Side-chain replacements in a nanobody against an LpdD-like protein

The target is an LpdD-like chaperone-like domain-containing protein.

Target sequence: MLFHIHIDTSLIGNDWVFLIRGGRAHIGAVVIAYAHGDKIHCKSLSVPGHREEQLATEMAIYAAHELKQTVTVIMGIHVDHATKQDIQEIIASVHHAMTQEIIRIKAG

Starting nanobody, numbered sequentially along the chain: QLQLVESGGGLVQAGGSLRLSCTASGSLYGNGWFRQGPGKEREFVAYILLLSRAPYYADSVKGRFTISRDNAKNTLYLQMNSLKSEDTAVYYCAAIENSSDSEMVWGKGTRVTVSS

None of these binders has been made or assayed, and all structures and outcomes are computed predictions.

Trial 1. Y29T/L50S greatly reduces predicted binding relative to the starting design, which remains the reference. Binder Y29 hydrogen-bonds to target E53 and lies against the helical residues E53, Q54 and T57, while binder L50 only grazes target E58. The variant cannot be placed reliably on the target. Threonine's shorter reach is a plausible cause, though the two replacements are not separated.

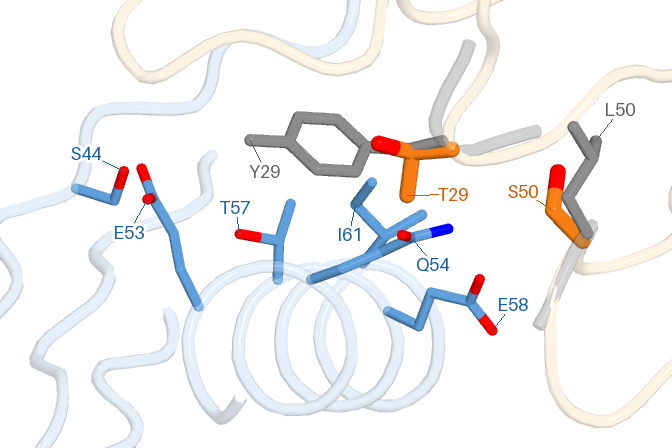
Y29T/L50S near target E53, Q54, T57 and E58, with old side chains in gray, new ones in orange and target residues in blue. In every panel, a dashed line is a polar contact in that particular model; the discussion ignores those that don't recur across predictions.

Trial 2. L50T improves predicted binding and gives the new reference. Where leucine only brushed target E58, binder T50 makes a backbone hydrogen bond with it. Binder Y29 also gains contact with target C42, and binder W106 with target D38 and K39. The smaller, branched side chain may let the loop settle closer to the helix.

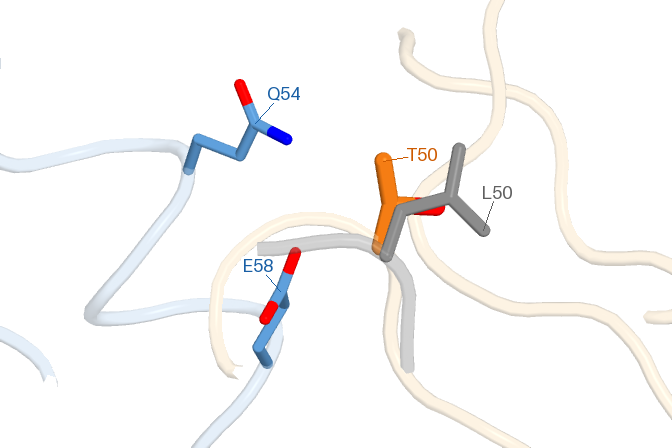
L50T beside target Q54 and E58.

Trial 3. Y56F leaves predicted binding essentially unchanged, and the reference keeps its tyrosine. Without the hydroxyl, the hydrogen bond to target H95 disappears, but the ring still rests on target Y62 and now meets H65. Binder Y47 loses its own contact with that histidine. The ring at position 56 appears to matter more than the hydroxyl.

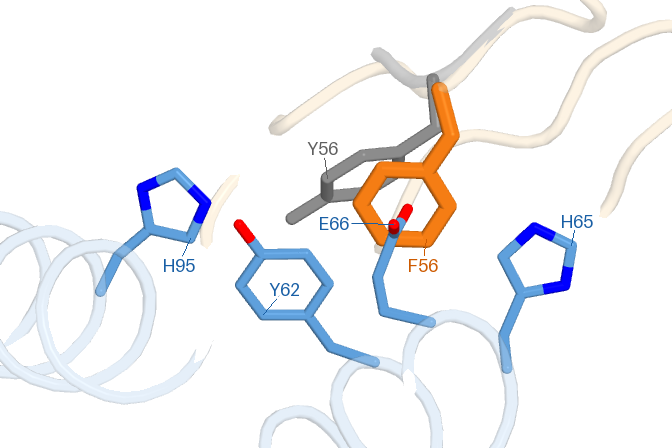
Y56F among target Y62, H65, E66 and H95.

Trial 4. L51S/Y56W ranks worse than the reference and is dropped. Binder L51 lies against target Q54, L55 and I91 and makes a backbone hydrogen bond with E58; serine offers only a hydrogen bond to Q54. Binder W56 spreads over target E58, M59, Y62 and H95, and the nanobody shifts, moving its F44 from target H65 to Y62. New contacts, including a salt bridge from binder E41 to target K68, apparently do not make up for the lost ones.

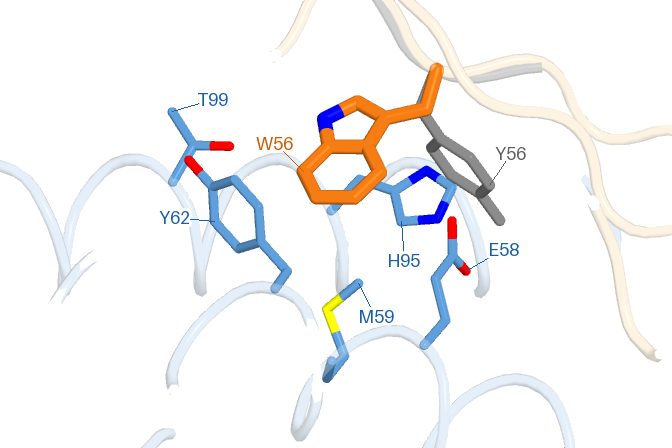
Y56W near target E58, M59, Y62 and H95, with the old binder laid onto the new pose.

Trial 5. L51R/S52D is predicted to bind far more weakly, so the reference stands. No dependable binding geometry emerges. Arginine puts a charge where binder L51 met the nonpolar target L55 and I91, and aspartate puts an acid where binder S52 made a backbone hydrogen bond with the acidic target E58. Either mismatch could be responsible.

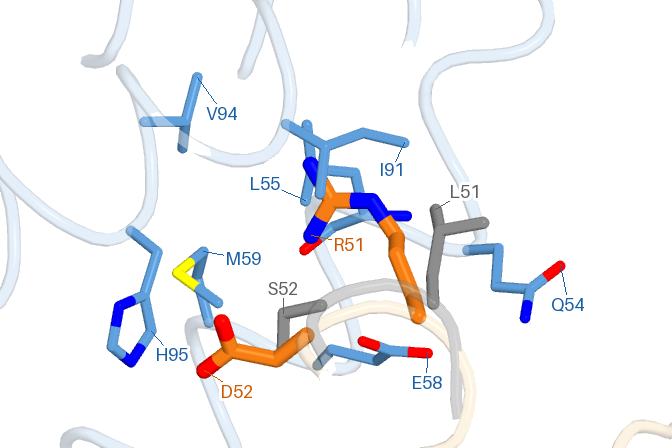
L51R/S52D near target L55, E58, I91 and H95, with the variant laid onto the earlier design's pose.

Trial 6. With S52R/A54R, the modelled interface deteriorates severely, and neither replacement is kept. In the reference, binder S52 bonds to target E58 and binder A54 touches target H95. Arginine might seem a good partner for glutamate, but the variant has no convincing placement, which suggests too little room for one or both long side chains.

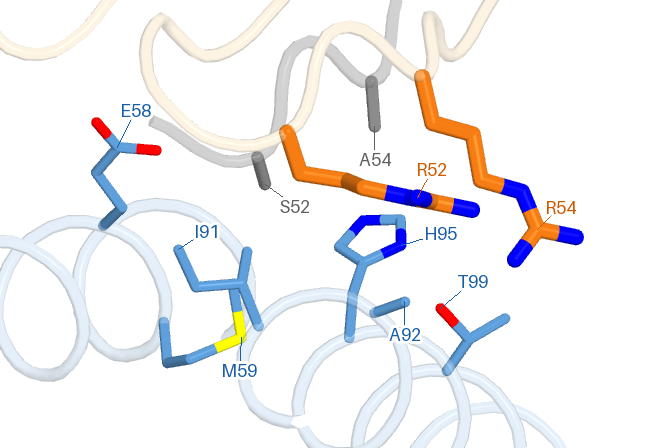
S52R/A54R near target E58, M59, I91 and H95.

Trial 7. I96Y/S100D ranks far worse and is discarded. Binder I96 sits against the hydrophobic target I40 and I61, while binder S100 pairs backbone to backbone with S44 on a target strand. The variant's position is too uncertain to read contacts from. Tyrosine may crowd the isoleucines, or aspartate may disturb the strand pairing.

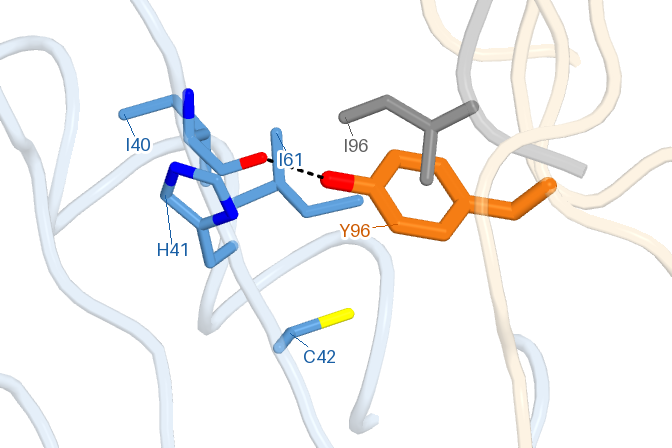
I96Y beside target I40, H41, C42 and I61.

Trial 8. L49E/N98H sharply reduces predicted binding, leaving the reference in place. Binder L49 rests against target E58, whereas binder N98 only skims target E53 and Q54. The variant finds no reliable fit. Repulsion between the new glutamate and target E58 is a reasonable inference, although the histidine may contribute.

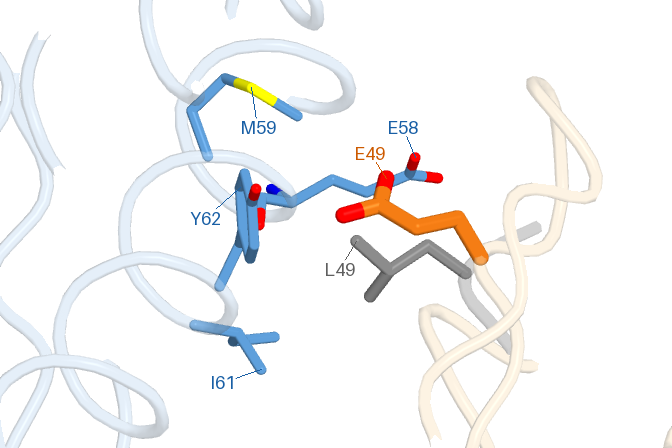
L49E near target E58, I61 and Y62, with the variant laid onto the earlier design's pose.

Trial 9. Y29K is predicted to bind much more weakly and is not adopted. Binder Y29 spans target C42, E53, Q54, T57 and I61 and hydrogen-bonds to E53. Lysine could in principle pair with that glutamate, yet no trustworthy complex results. This lone replacement shows that the position matters, probably because a flexible chain cannot cover the surface as the ring does.

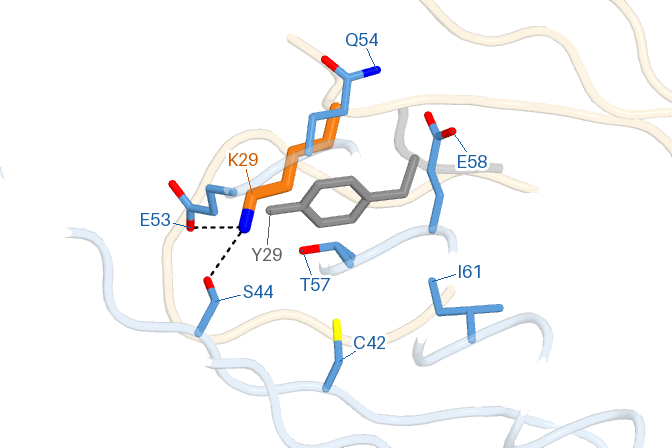
Y29K among target C42, E53, Q54, T57 and I61.

Trial 10. A54P/M104Q is predicted to bind more tightly and becomes the reference, retaining L50T. Binder P54 touches target H95 as alanine did. Binder Q104 preserves methionine's contacts with target K39 and I40, including the backbone pairing with I40. Elsewhere, binder L49 reaches target I61, binder S52 meets target H95, and binder Y56 switches its hydrogen bond from target H95 to H65, while binder Y29 loses target C42. Proline may stiffen its loop, and glutamine may better suit a site beside lysine, but neither can be credited alone.

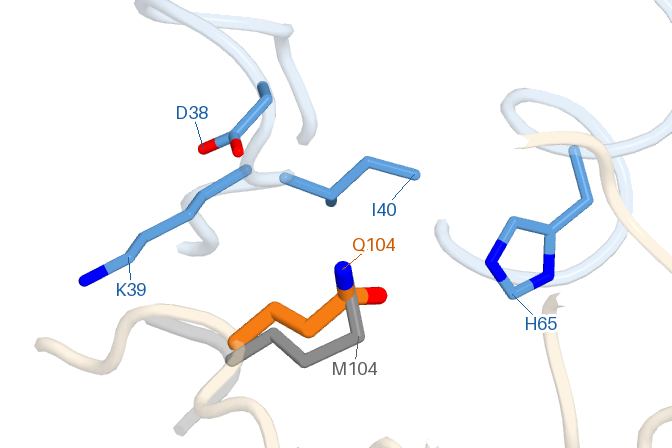
M104Q near target D38, K39, I40 and H65.

Trial 11. Y29N/S52N ranks far worse and is set aside. In the reference, binder Y29 covers target E53, Q54, T57 and I61, and binder S52 hydrogen-bonds to target E58 through both backbone and side chain. The variant has no well-defined placement. Loss of the ring would fit the results with threonine and lysine at position 29, though the larger residue at 52 may also interfere.

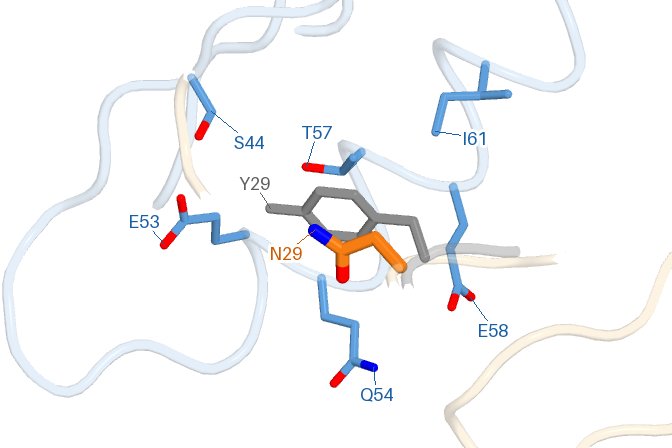
Y29N near target E53, Q54, T57 and I61.

Trial 12. S99T reduces predicted binding, so serine stays. Neither residue makes a lasting contact with the target, and the contacts do not explain the result. An effect on the neighbouring binder segment that pairs with the target strand is possible.

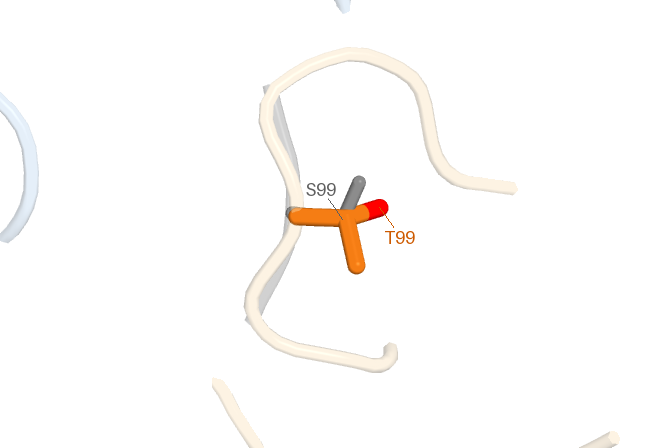
S99T, with no target residue close enough to be drawn.

Trial 13. With L49Y/R53N, the modelled interface deteriorates greatly, and the reference holds. Binder Y49 keeps leucine's contacts with target E58, I61 and Y62 and adds a hydrogen bond to the Y62 backbone. Binder position 53 hardly reaches target H95 before or after. However, binder Y56 loses its hydrogen bond and packing with target H65, and binder I96 loses target C42. The bulkier ring may gain its bond at its neighbours' expense, though R53N could share the blame.

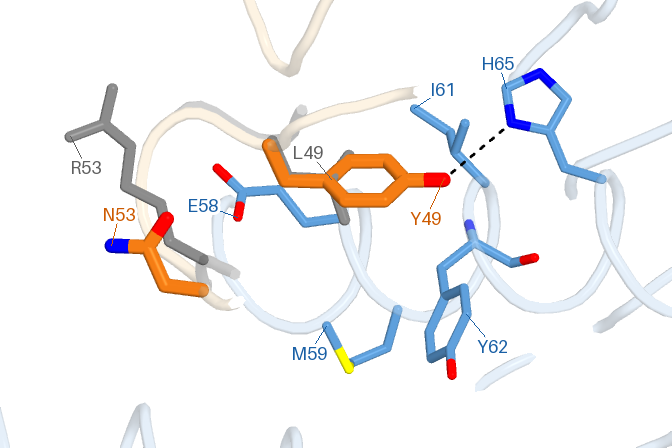
L49Y/R53N near target E58, I61, Y62 and H65.

Trial 14. P55A is predicted to bind far more weakly and is not carried forward. Neither proline nor alanine steadily touches the target. Even so, binder L49 loses target I61, binder S52 loses target H95, and binder Y56 loses its hydrogen bond to target H65. Proline probably holds the backbone in a shape that presents these residues.

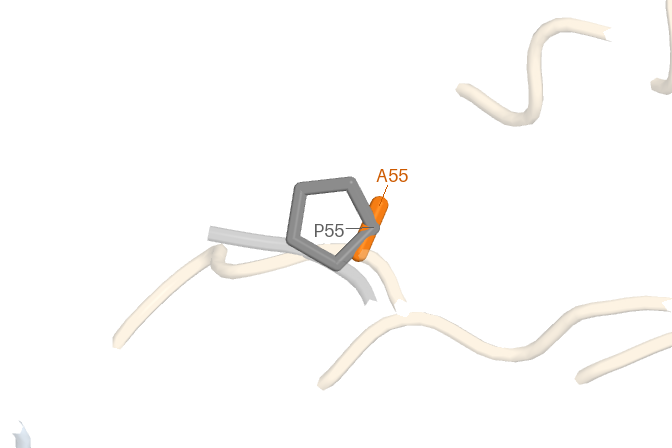
P55A, with no target residue near enough to be shown.

Trial 15. Y47K greatly reduces predicted binding, and the reference keeps Y47. That ring leans on target H65; with lysine, the nanobody has no reliable position. The flat aromatic surface may be needed against the histidine, or to support nearby binder side chains.

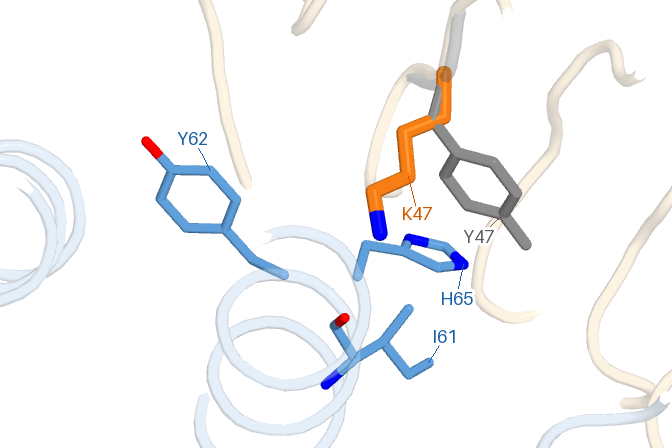
Y47K near target I61, Y62 and H65, with the variant laid onto the earlier design's pose.

Trial 16. L49K/S100H ranks far below the reference and is dropped. Binder L49 fits against target E58, I61 and Y62, and binder S100 pairs with the backbone of target S44, but the variant yields no credible complex. Glutamate, tyrosine and lysine at 49 all appear in much poorer designs. This suggests a preference for a medium-sized nonpolar residue, although each comes with a second replacement.

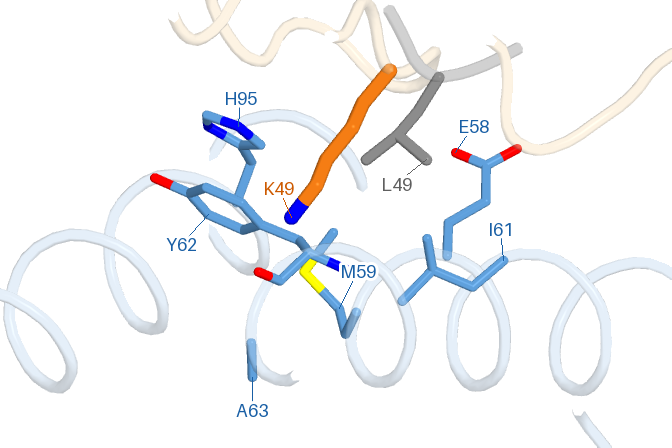
L49K near target E58, I61 and Y62, with the variant laid onto the earlier design's pose.

Trial 17. With N31M/N98Q, the modelled interface improves, and this design becomes the reference. Binder position 31 has no persistent target contact in either form, and position 98 only grazes target Q54. Binder Y29 gains target E58 and binder Y56 gains target E66, while binder T50 loses its backbone bond to target E58 and binder I96 loses target C42. These exchanges do not clearly explain the gain, which may be indirect and cannot be assigned to either replacement.

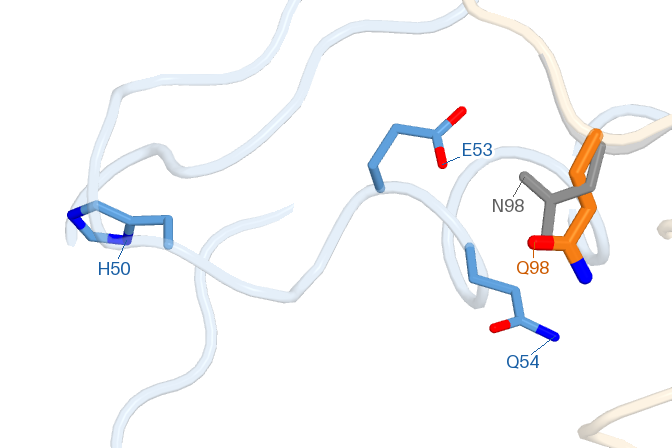
N98Q near target H50, E53 and Q54.

The best design overall is that of trial 17, carrying N31M/L50T/A54P/N98Q/M104Q. It ranks far better than the start, and its interface is predicted with confidence.

Final sequence: QLQLVESGGGLVQAGGSLRLSCTASGSLYGMGWFRQGPGKEREFVAYILTLSRPPYYADSVKGRFTISRDNAKNTLYLQMNSLKSEDTAVYYCAAIEQSSDSEQVWGKGTRVTVSS

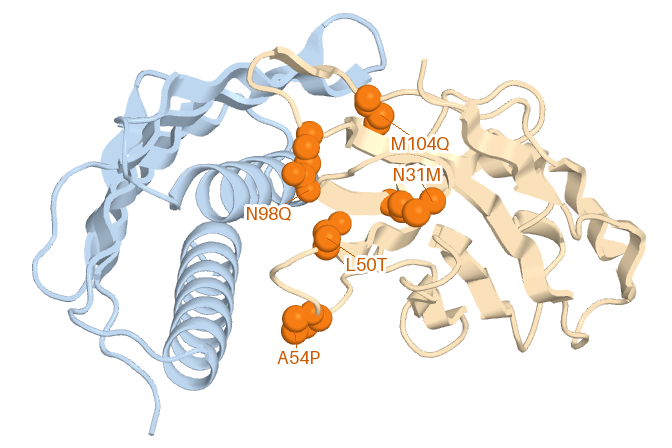
The final complex, with the target in pale blue, the binder in pale orange and side chains that differ from the start as orange spheres.

On the target's helices, the predictions favor aromatic and nonpolar binder side chains. Binder Y29 covers the stretch from target E53 to I61, binder L49 meets target E58, I61 and Y62, and binder L51 reaches target L55 and I91. Binder F44 and Y47 lie against target H65, and binder I96 against target I61. At binder position 56, tyrosine or phenylalanine suits target Y62, while a small serine at 52 supplies hydrogen bonds to target E58.

Along the target's strand, the modelled interface uses backbone pairing of binder S100, S102 and Q104 with target S44, C42 and I40. Binder E103 and R42 add salt bridges to target K39 and D38 respectively, and binder W106 rests against both. The predictions also favor T50, P55 and S99 in the binder, perhaps for loop shape, while P54 with Q104 and M31 with Q98 are supported only as pairs.

The predictions argue against removing the binder's rings at 29 and 47 or its proline at 55. On the less direct evidence of paired replacements, they also disfavor added charge or much greater bulk at 49, 51, 52, 54, 96 and 100, even where a nearby target glutamate seems to invite a positive charge.